The target is the uncharacterized protein At1g05835 from Arabidopsis thaliana.

Target sequence: AICEGKSSEPAVRQTQVKWREGKKFRVEVMNKCPMCPIINLRLKCQGFPQSLVDPTFLRVLSSSAGNCVVNDGLPLSPMQTLSFNYSNTHQFALRPLSWSFQCE

Starting antibody Fv, numbered sequentially along each chain: VH: EVQLVQSGAEVKKPGASVKVSCKASGYNFTTGVIHWVRQAPGQGLEWIGGIYPKEGITKYRRKFQGRVTMTADTSTSTVYMELSSLRSEDTAVYYCTRVDLSLHHLPFDYWGQGTLVTVSS VL: DVQVTQSPSSLSASVGDRVTITCRSSQSLQYRNGNKYLSWYLHKPGKAPQLLIYGASNRASGVPDRFSGSGSGTDFTLTISSLQPEDFATYYCLQYYGSRWTFGQGTKVEIK

Predicted complex (target, then binder):
């Protein structure tokens, strides 16, 4: 089926962008499917506090279980990147957890 | 200047296959998806399917599944659409058209000139 | 597959007339975030189709102000506020959510 290969797994990339009163990290979440919107995208986000990010970008469902929803589960278009920043002393691990492609 | 240039008209007998080419220029071929749309005489526009040339990913309208194959040659920036088991109702002008993935909300923005395929006994 | 149906199938009009074409979808083309996956094309014999409206209401680059789109859910409208000689053509809506896209059957706008 379309976009079921490993190369279509959504991408999460973090880069450190500023030094001021701590560290700032830019998070980029990308739908790597060239044909289908992605919905219900969740990240593994162990320990990530909701206070660091606007919930419309990343909503923490369970900090202890590490379950966060991207974009309130709303579609990202083919190849669309959602970007947001957070400030913290260390970088959190953020990895894709689950998602669906709307190819039908 | 984005251009999509298609191969010339074809005349085929029922049961044969046809392969239409679409050569793209004027944009980064790897950021686009090429789709195919046809119009039979006296009929409206009909979407056939699309291909992402960079990875060879394809999706076809269910009606054409099993009869259509789309391929791409990235070295020549060319997409091909092959339709097999031709019938008289496949007589149509076939268009290739582009979606630019960097423009997330735009559907087909540039079109080829069209290729007439005539299927007759 | 999502079905889309246009009305009318054809109409006759004069230069200067206001023209309204509708498109109805078998399922909603609107997501909760407001995105609407409906577009409009103009097509003249011997020419490639031309994009007019995307996202139900956004005019494509270079398209004159007299073209406007509206609608939500399953019901969408293309309006030409004052028909010009170059606007006599066939108009198509296209639903473009997911990977399987569907055109309406077309509306032919003819000179009266």

All structures and binding outcomes here are computed predictions, not measurements.

Trial 1 makes heavy E55D, heavy H105Y and light W101Y, and the predicted effect is neutral. None of these positions holds a steady target contact before or after. The starting design remains the parent, the running best on which each trial builds.

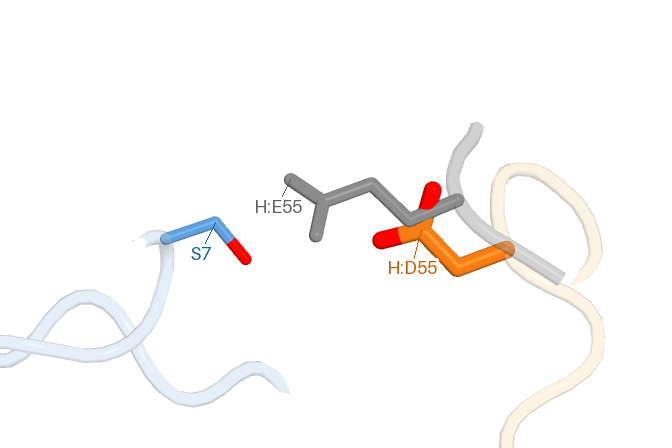
Heavy E55D with target Ser7, showing the old side chain in gray, the new in orange and the target in blue. In every panel, a dashed line is a polar contact in that particular model; the description keeps to bonds found in a majority of the models.

Trial 2 combines heavy T31E, E55D and L101F, with a positive predicted effect. In CDR-H3, Phe101 lies against target Pro34 and Met79, as leucine did. The ring may cover this nonpolar patch better, although it is not separated from the other edits, which make no steady contact. All three carry forward.

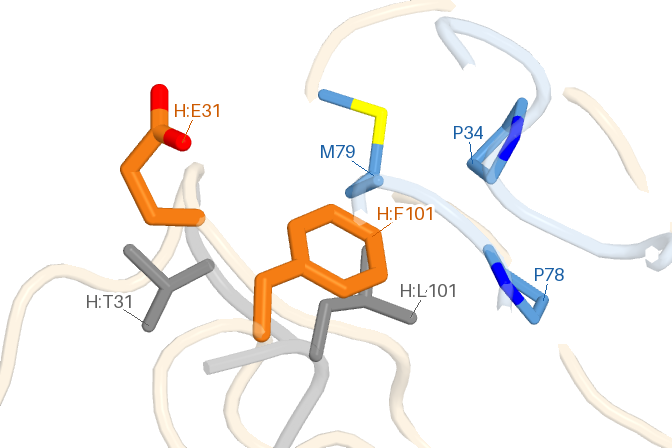
Heavy L101F and T31E with target Pro34, Pro78 and Met79.

In trial 3, heavy N28T with light Y96F and R100S has a negative predicted effect. Serine in CDR-L3 cannot keep arginine's salt bridge to target Glu104, and heavy Lys59 loses its bridge there too. The other edited sites make no steady contact, so lost charge pairing may be the cost in this parent, which is kept.

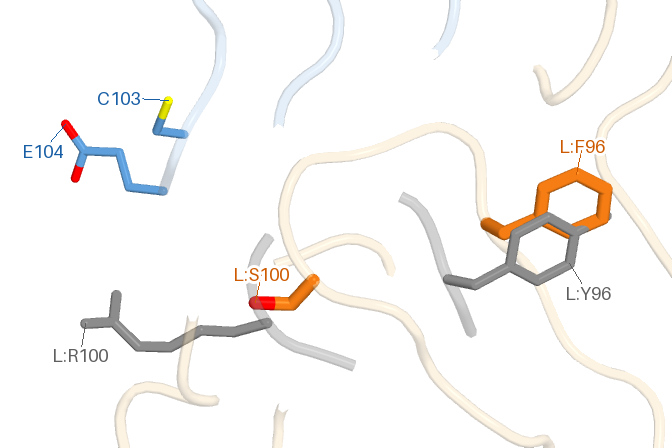
Light R100S and Y96F with target Cys103 and Glu104.

Trial 4 makes heavy E31T, D55E and F101P. The predicted effect is strongly negative, and the binder cannot be placed reliably. Since the first two edits merely restore starting residues, proline is the likely cause: it offers target Pro34 and Met79 less surface and constrains the CDR-H3 backbone.

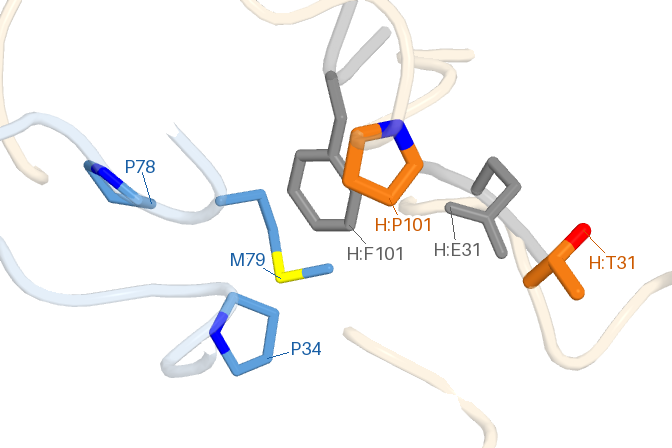
Heavy F101P and E31T with target Pro34, Pro78 and Met79.

For trial 5, heavy H105Q with light Y97F and G98F, the predicted effect is negative. Light Tyr97 rested on target Pro37, Pro75 and Gln102 and hydrogen-bonded to Gln102. Phenylalanine, lacking the hydroxyl, retains only Pro75 while adding a backbone hydrogen bond to target Ser77. That trade may be unfavorable; the other edited sites only graze the target.

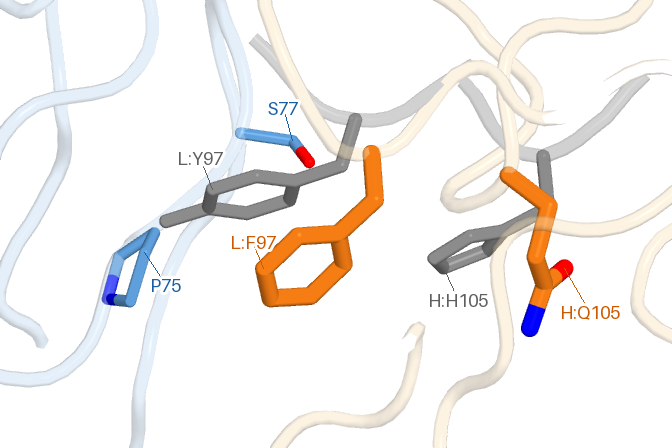
Light Y97F and heavy H105Q with target Pro75 and Ser77, the old binder overlaid on the new pose.

Trial 6 brings heavy G50S, heavy F101E and light Y31G, for a strongly negative predicted effect. No dependable binding arrangement emerges. Glutamate puts charge where a ring met target Pro34 and Met79, and glycine removes the CDR-L1 ring from target Pro75. Either could be damaging.

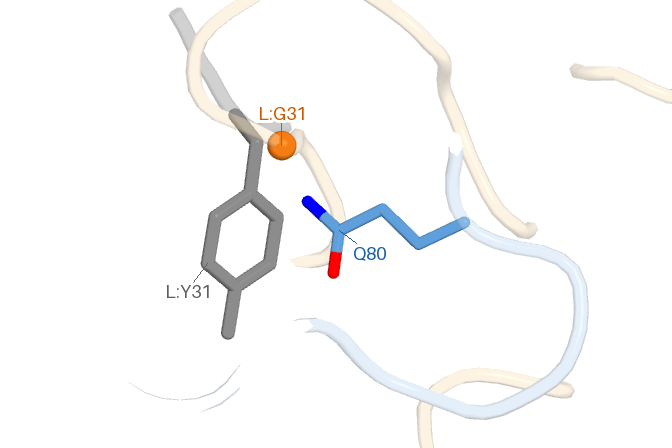
Light Y31G with target Gln80, the old binder overlaid on the new pose.

Trial 7 brings heavy G32S with light L29F and Y96F, and the predicted effect is strongly positive. Light Phe96 now meets target Pro37 and Pro78, and heavy Phe101 also reaches Pro78, although heavy-chain salt bridges to target Glu104 disappear. Aromatic faces suit proline rings. Yet Y96F made no such contact in trial 3, so its companions, themselves without steady contacts, may help position the loops. This becomes the parent.

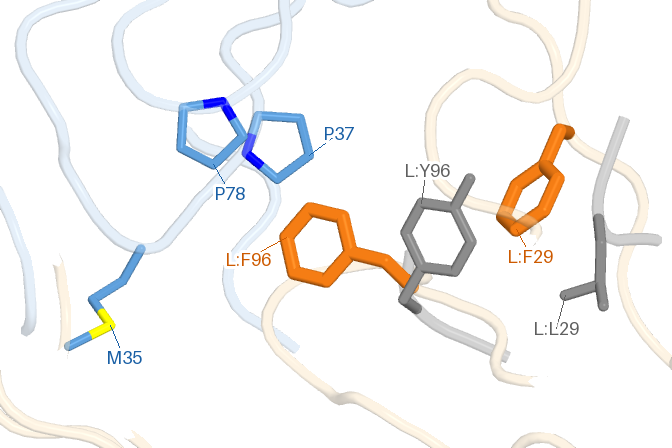
Light Y96F and L29F with target Met35, Pro37 and Pro78.

Light N58T, R100S and W101Y make up trial 8, whose predicted effect is neutral. Light Arg100 loses a hydrogen bond to the backbone of target Glu104, and the other sites remain out of steady contact. Unlike in trial 3, arginine has no salt bridge to lose, which may explain the tolerance.

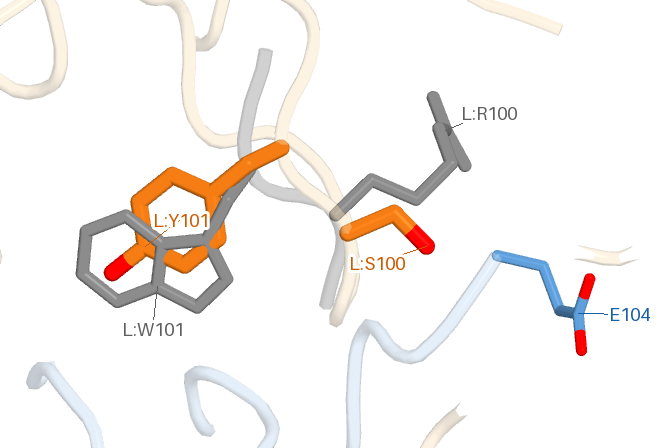
Light R100S and W101Y with target Glu104.

Trial 9 pairs light R100S and W101Y with heavy P107A, giving a slightly positive predicted effect. None of the new residues steadily contacts the target. Elsewhere, light Tyr31 gains target Leu76 and light Ser99 gains target Cys36, while light Phe96 leaves target Pro37. These shifts do not clearly explain the small gain. All three edits enter the parent.

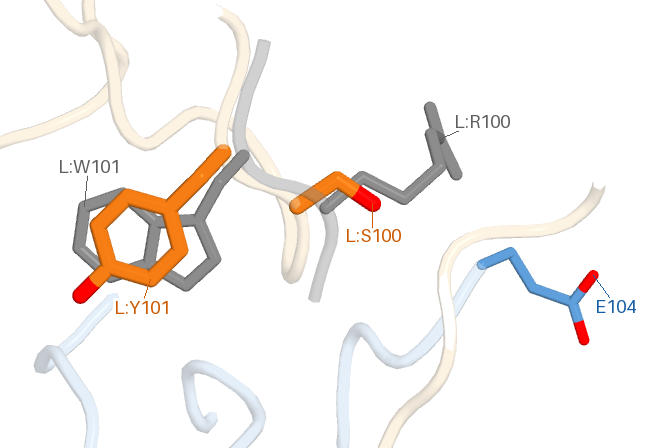
Light R100S and W101Y with target Glu104.

In trial 10, heavy D55K with light N58T and Y101W has a neutral predicted effect. In CDR-H2, Lys55 hydrogen-bonds to the backbone of target Ser7, which aspartate only brushed. Salt bridges to target Glu104 return, but light Tyr31 leaves target Leu76 and Ser77, perhaps cancelling the gains. The parent stays.

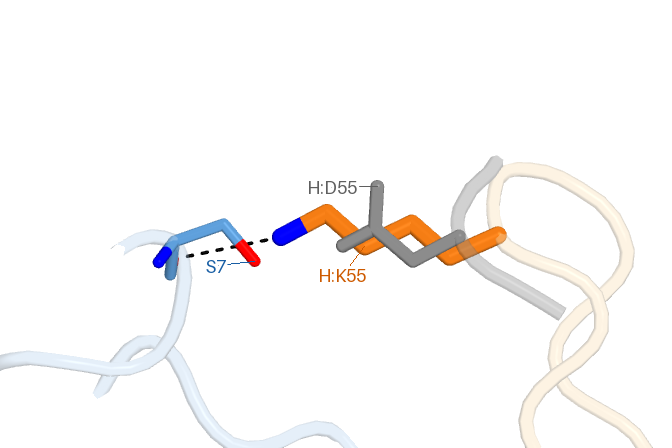
Heavy D55K with target Ser7.

Trial 11 makes heavy V33A, heavy D55K and light Q30V; the predicted effect is neutral. Heavy Lys55 bonds to the backbones of target Ser7 and Lys32. Possibly offsetting this, the shorter heavy Ala33 scarcely reaches target Met35, and light Val30 keeps target Pro75 but loses the hydrogen bond to Gln102. None is retained.

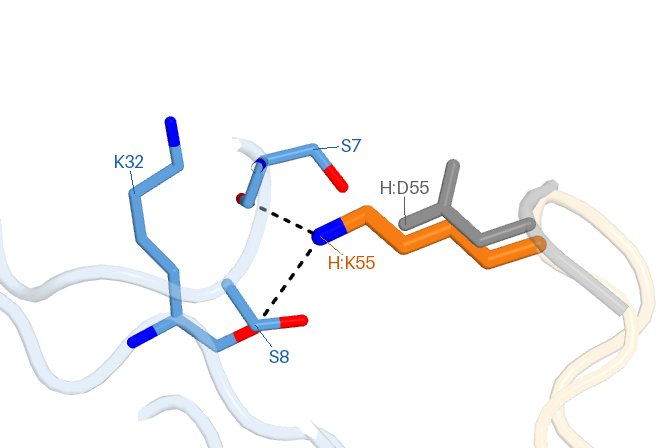
Heavy D55K with target Ser7, Ser8 and Lys32.

With heavy F101W, heavy L106Y and light S99L, trial 12 has a strongly negative predicted effect. Heavy Trp101 loses target Pro78, which heavy Tyr106 now engages along with Ser77. Light Leu99 lies against target Pro37 and Gln102, whereas serine met Cys36 and Cys103. Every edit adds bulk, so crowding is plausible, but none is isolated.

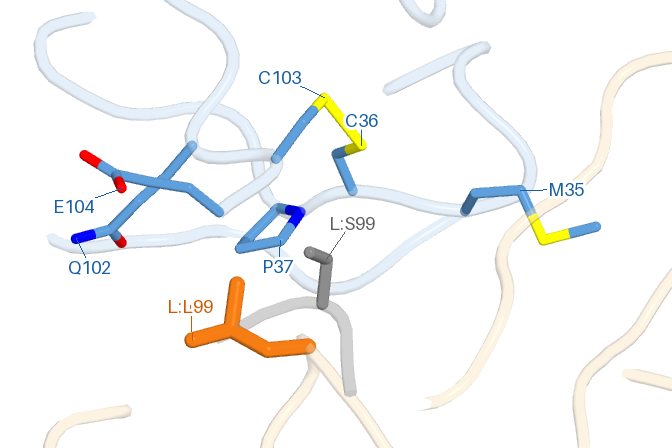
Light S99L with target Cys36, Pro37, Gln102 and Cys103.

Trial 13 combines heavy I57F, heavy F101D and light R32N, and its predicted effect is strongly negative. Heavy Asp101 abandons target Pro34, Pro78 and Met79, consistent with charge being unsuitable there. Light Asn32 still bonds to target Asn71 but loses the Asp72 salt bridge and Leu74 packing. Heavy Phe57 spreads over the target's N-terminus and Met35 without rescuing the design.

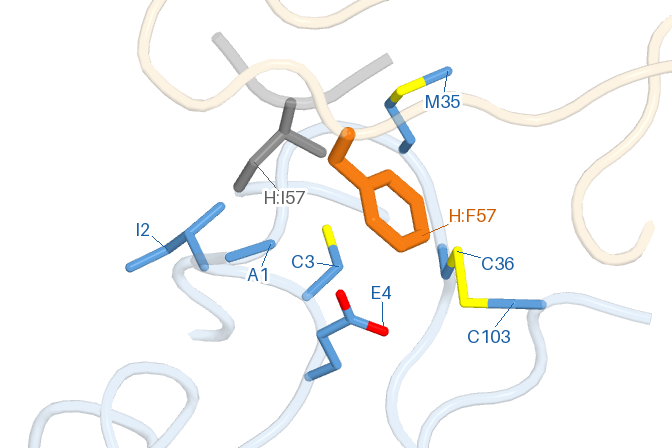
Heavy I57F with target Ala1, Cys3, Glu4, Met35, Cys36 and Cys103.

Trial 14 changes CDR-L1 through light Q30W, Y31L and R32H, with a negative predicted effect. The binder shifts, light Leu31 loses tyrosine's hold on target Pro75 through Ser77, and the loop's polar bonds to target Asn71, Asp72 and Gln102 vanish. The parent's mix of ring, amide and positive charge seems better matched to this surface.

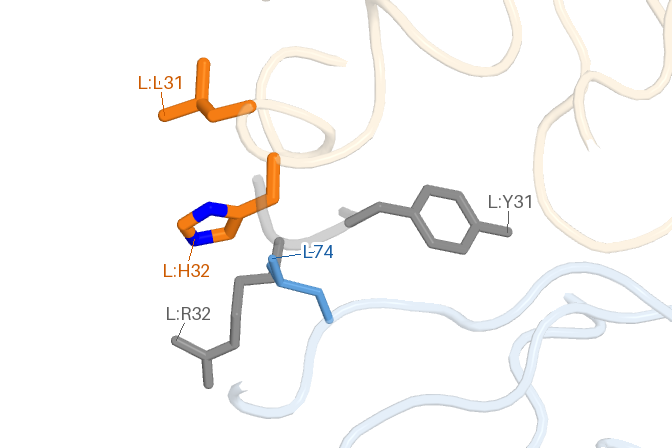
Light R32H and Y31L with target Leu74, the old binder overlaid on the new pose.

For heavy D55N, H104Q and L106W in trial 15, the predicted effect is negative. Heavy Trp106 presses on target Ser77 and Gln80 and bonds to the Pro78 backbone, where leucine made only glancing contact. The other new residues touch little or nothing. Light Tyr31 loses target Leu76 and Ser77, as in trial 12, suggesting that a large ring at heavy 106 competes with it.

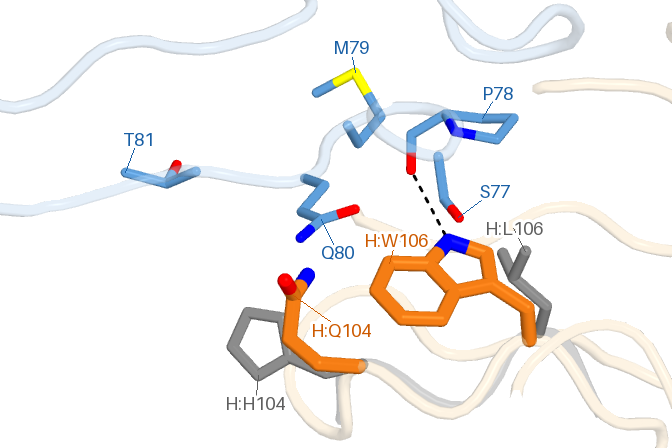
Heavy L106W and H104Q with target Ser77 through Thr81.

Trial 16 makes heavy G50L, heavy T58L and light R32N, for a strongly negative predicted effect. The binder moves, and heavy Leu50 takes over target Met35 from heavy Val33, while heavy 58 stays marginal. Light Asn32 loses arginine's contacts with target Asn71, Asp72 and Leu74. Both added bulk and lost charge may contribute.

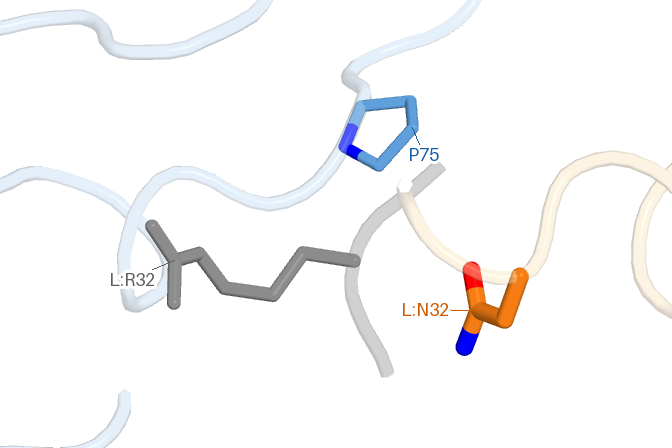
Light R32N with target Pro75, the old binder overlaid on the new pose.

In trial 17, heavy I51V with light Q30M and F96Y gives a negative predicted effect. Light Tyr96 keeps target Pro78 and adds Pro37 and a hydrogen bond to the Met35 backbone, so its contacts do not explain the decline. Heavy 51 remains peripheral. Light Met30 gives up glutamine's packing on target Pro75 and bond to Gln102, one possible cost.

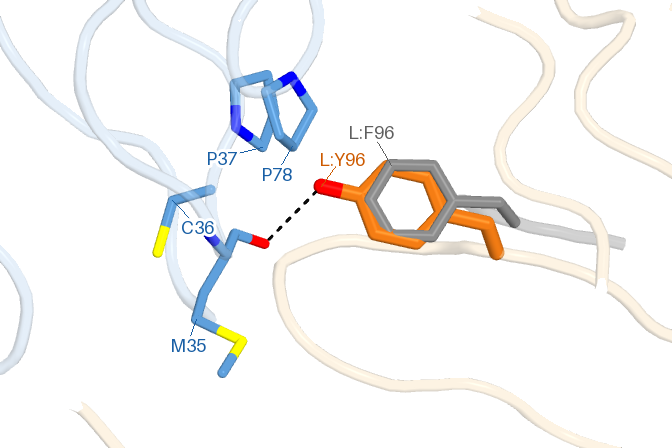
Light F96Y with target Met35, Cys36, Pro37 and Pro78.

Trial 18 combines heavy I57Y, heavy K59V and light S99F, and the predicted effect is strongly negative. Heavy Tyr57 adds a hydrogen bond to target Ser8, while heavy Val59 keeps target Ile2 and Met35 but loses the bond to the Cys103 backbone. Light Phe99 trades target Cys36 for Ile2 and Glu104. Light Tyr31 and Tyr37 both lose packing on target Ser77, suggesting a wider disturbance.

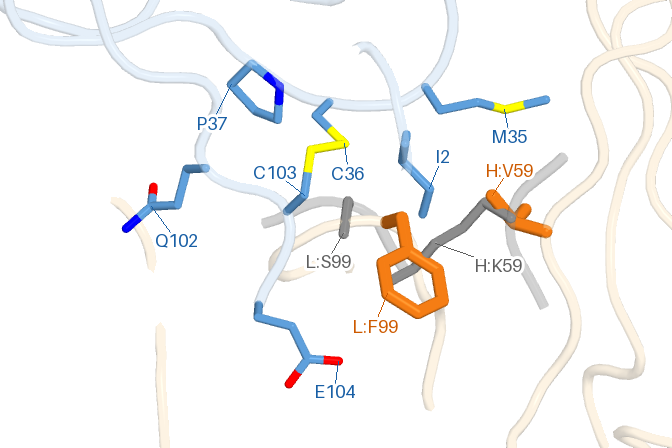
Light S99F and heavy K59V with target Ile2, Met35, Cys36, Cys103 and Glu104.

The best design overall comes from trial 9 and carries heavy T31E, G32S, E55D, L101F and P107A with light L29F, Y96F, R100S and W101Y. Its interface is modelled confidently, and the predicted effect relative to the start is strongly positive.

Final design: VH: EVQLVQSGAEVKKPGASVKVSCKASGYNFTESVIHWVRQAPGQGLEWIGGIYPKDGITKYRRKFQGRVTMTADTSTSTVYMELSSLRSEDTAVYYCTRVDFSLHHLAFDYWGQGTLVTVSS VL: DVQVTQSPSSLSASVGDRVTITCRSSQSFQYRNGNKYLSWYLHKPGKAPQLLIYGASNRASGVPDRFSGSGSGTDFTLTISSLQPEDFATYYCLQFYGSSYTFGQGTKVEIK

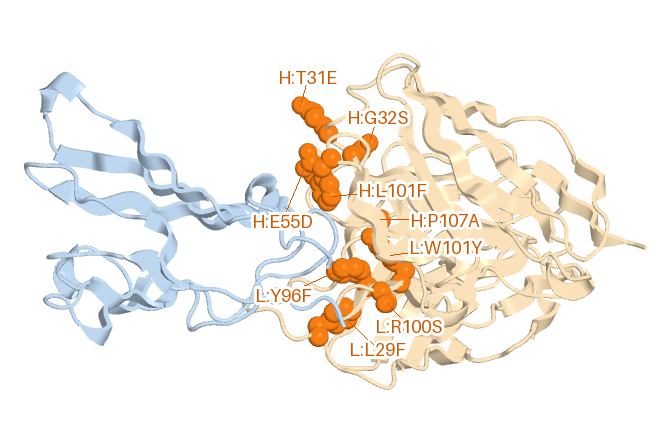
The final complex, with the target pale blue, the binder pale orange and side chains that differ from the start as orange spheres.

The predictions favor aromatic side chains against this target's proline-rich loops: heavy Phe101 on Pro34, Pro78 and Met79, light Phe96 on Pro78, and light Tyr31 along Pro75 to Ser77. Heavy Val33, Tyr52 and Ile57 add nonpolar cover for target Pro34 and Met35. Around these, they favor polar partners: positive light Arg32 for target Asn71 and Asp72, light Tyr37 for target Ser77, and the long heavy Lys59 for the backbone of target Cys103. Light Gln30 bonds to target Gln102, though valine is tolerated in one combination, and salt bridges to target Glu104 appear dispensable in the later designs.

Because edits come in groups, individual preferences remain inferences. The predictions argue most clearly against proline or negative charge at heavy 101. They also disfavor designs that remove light Tyr31 or Arg32, or add bulk at light 99, heavy 50 or heavy 106, even when the larger residue makes new contacts.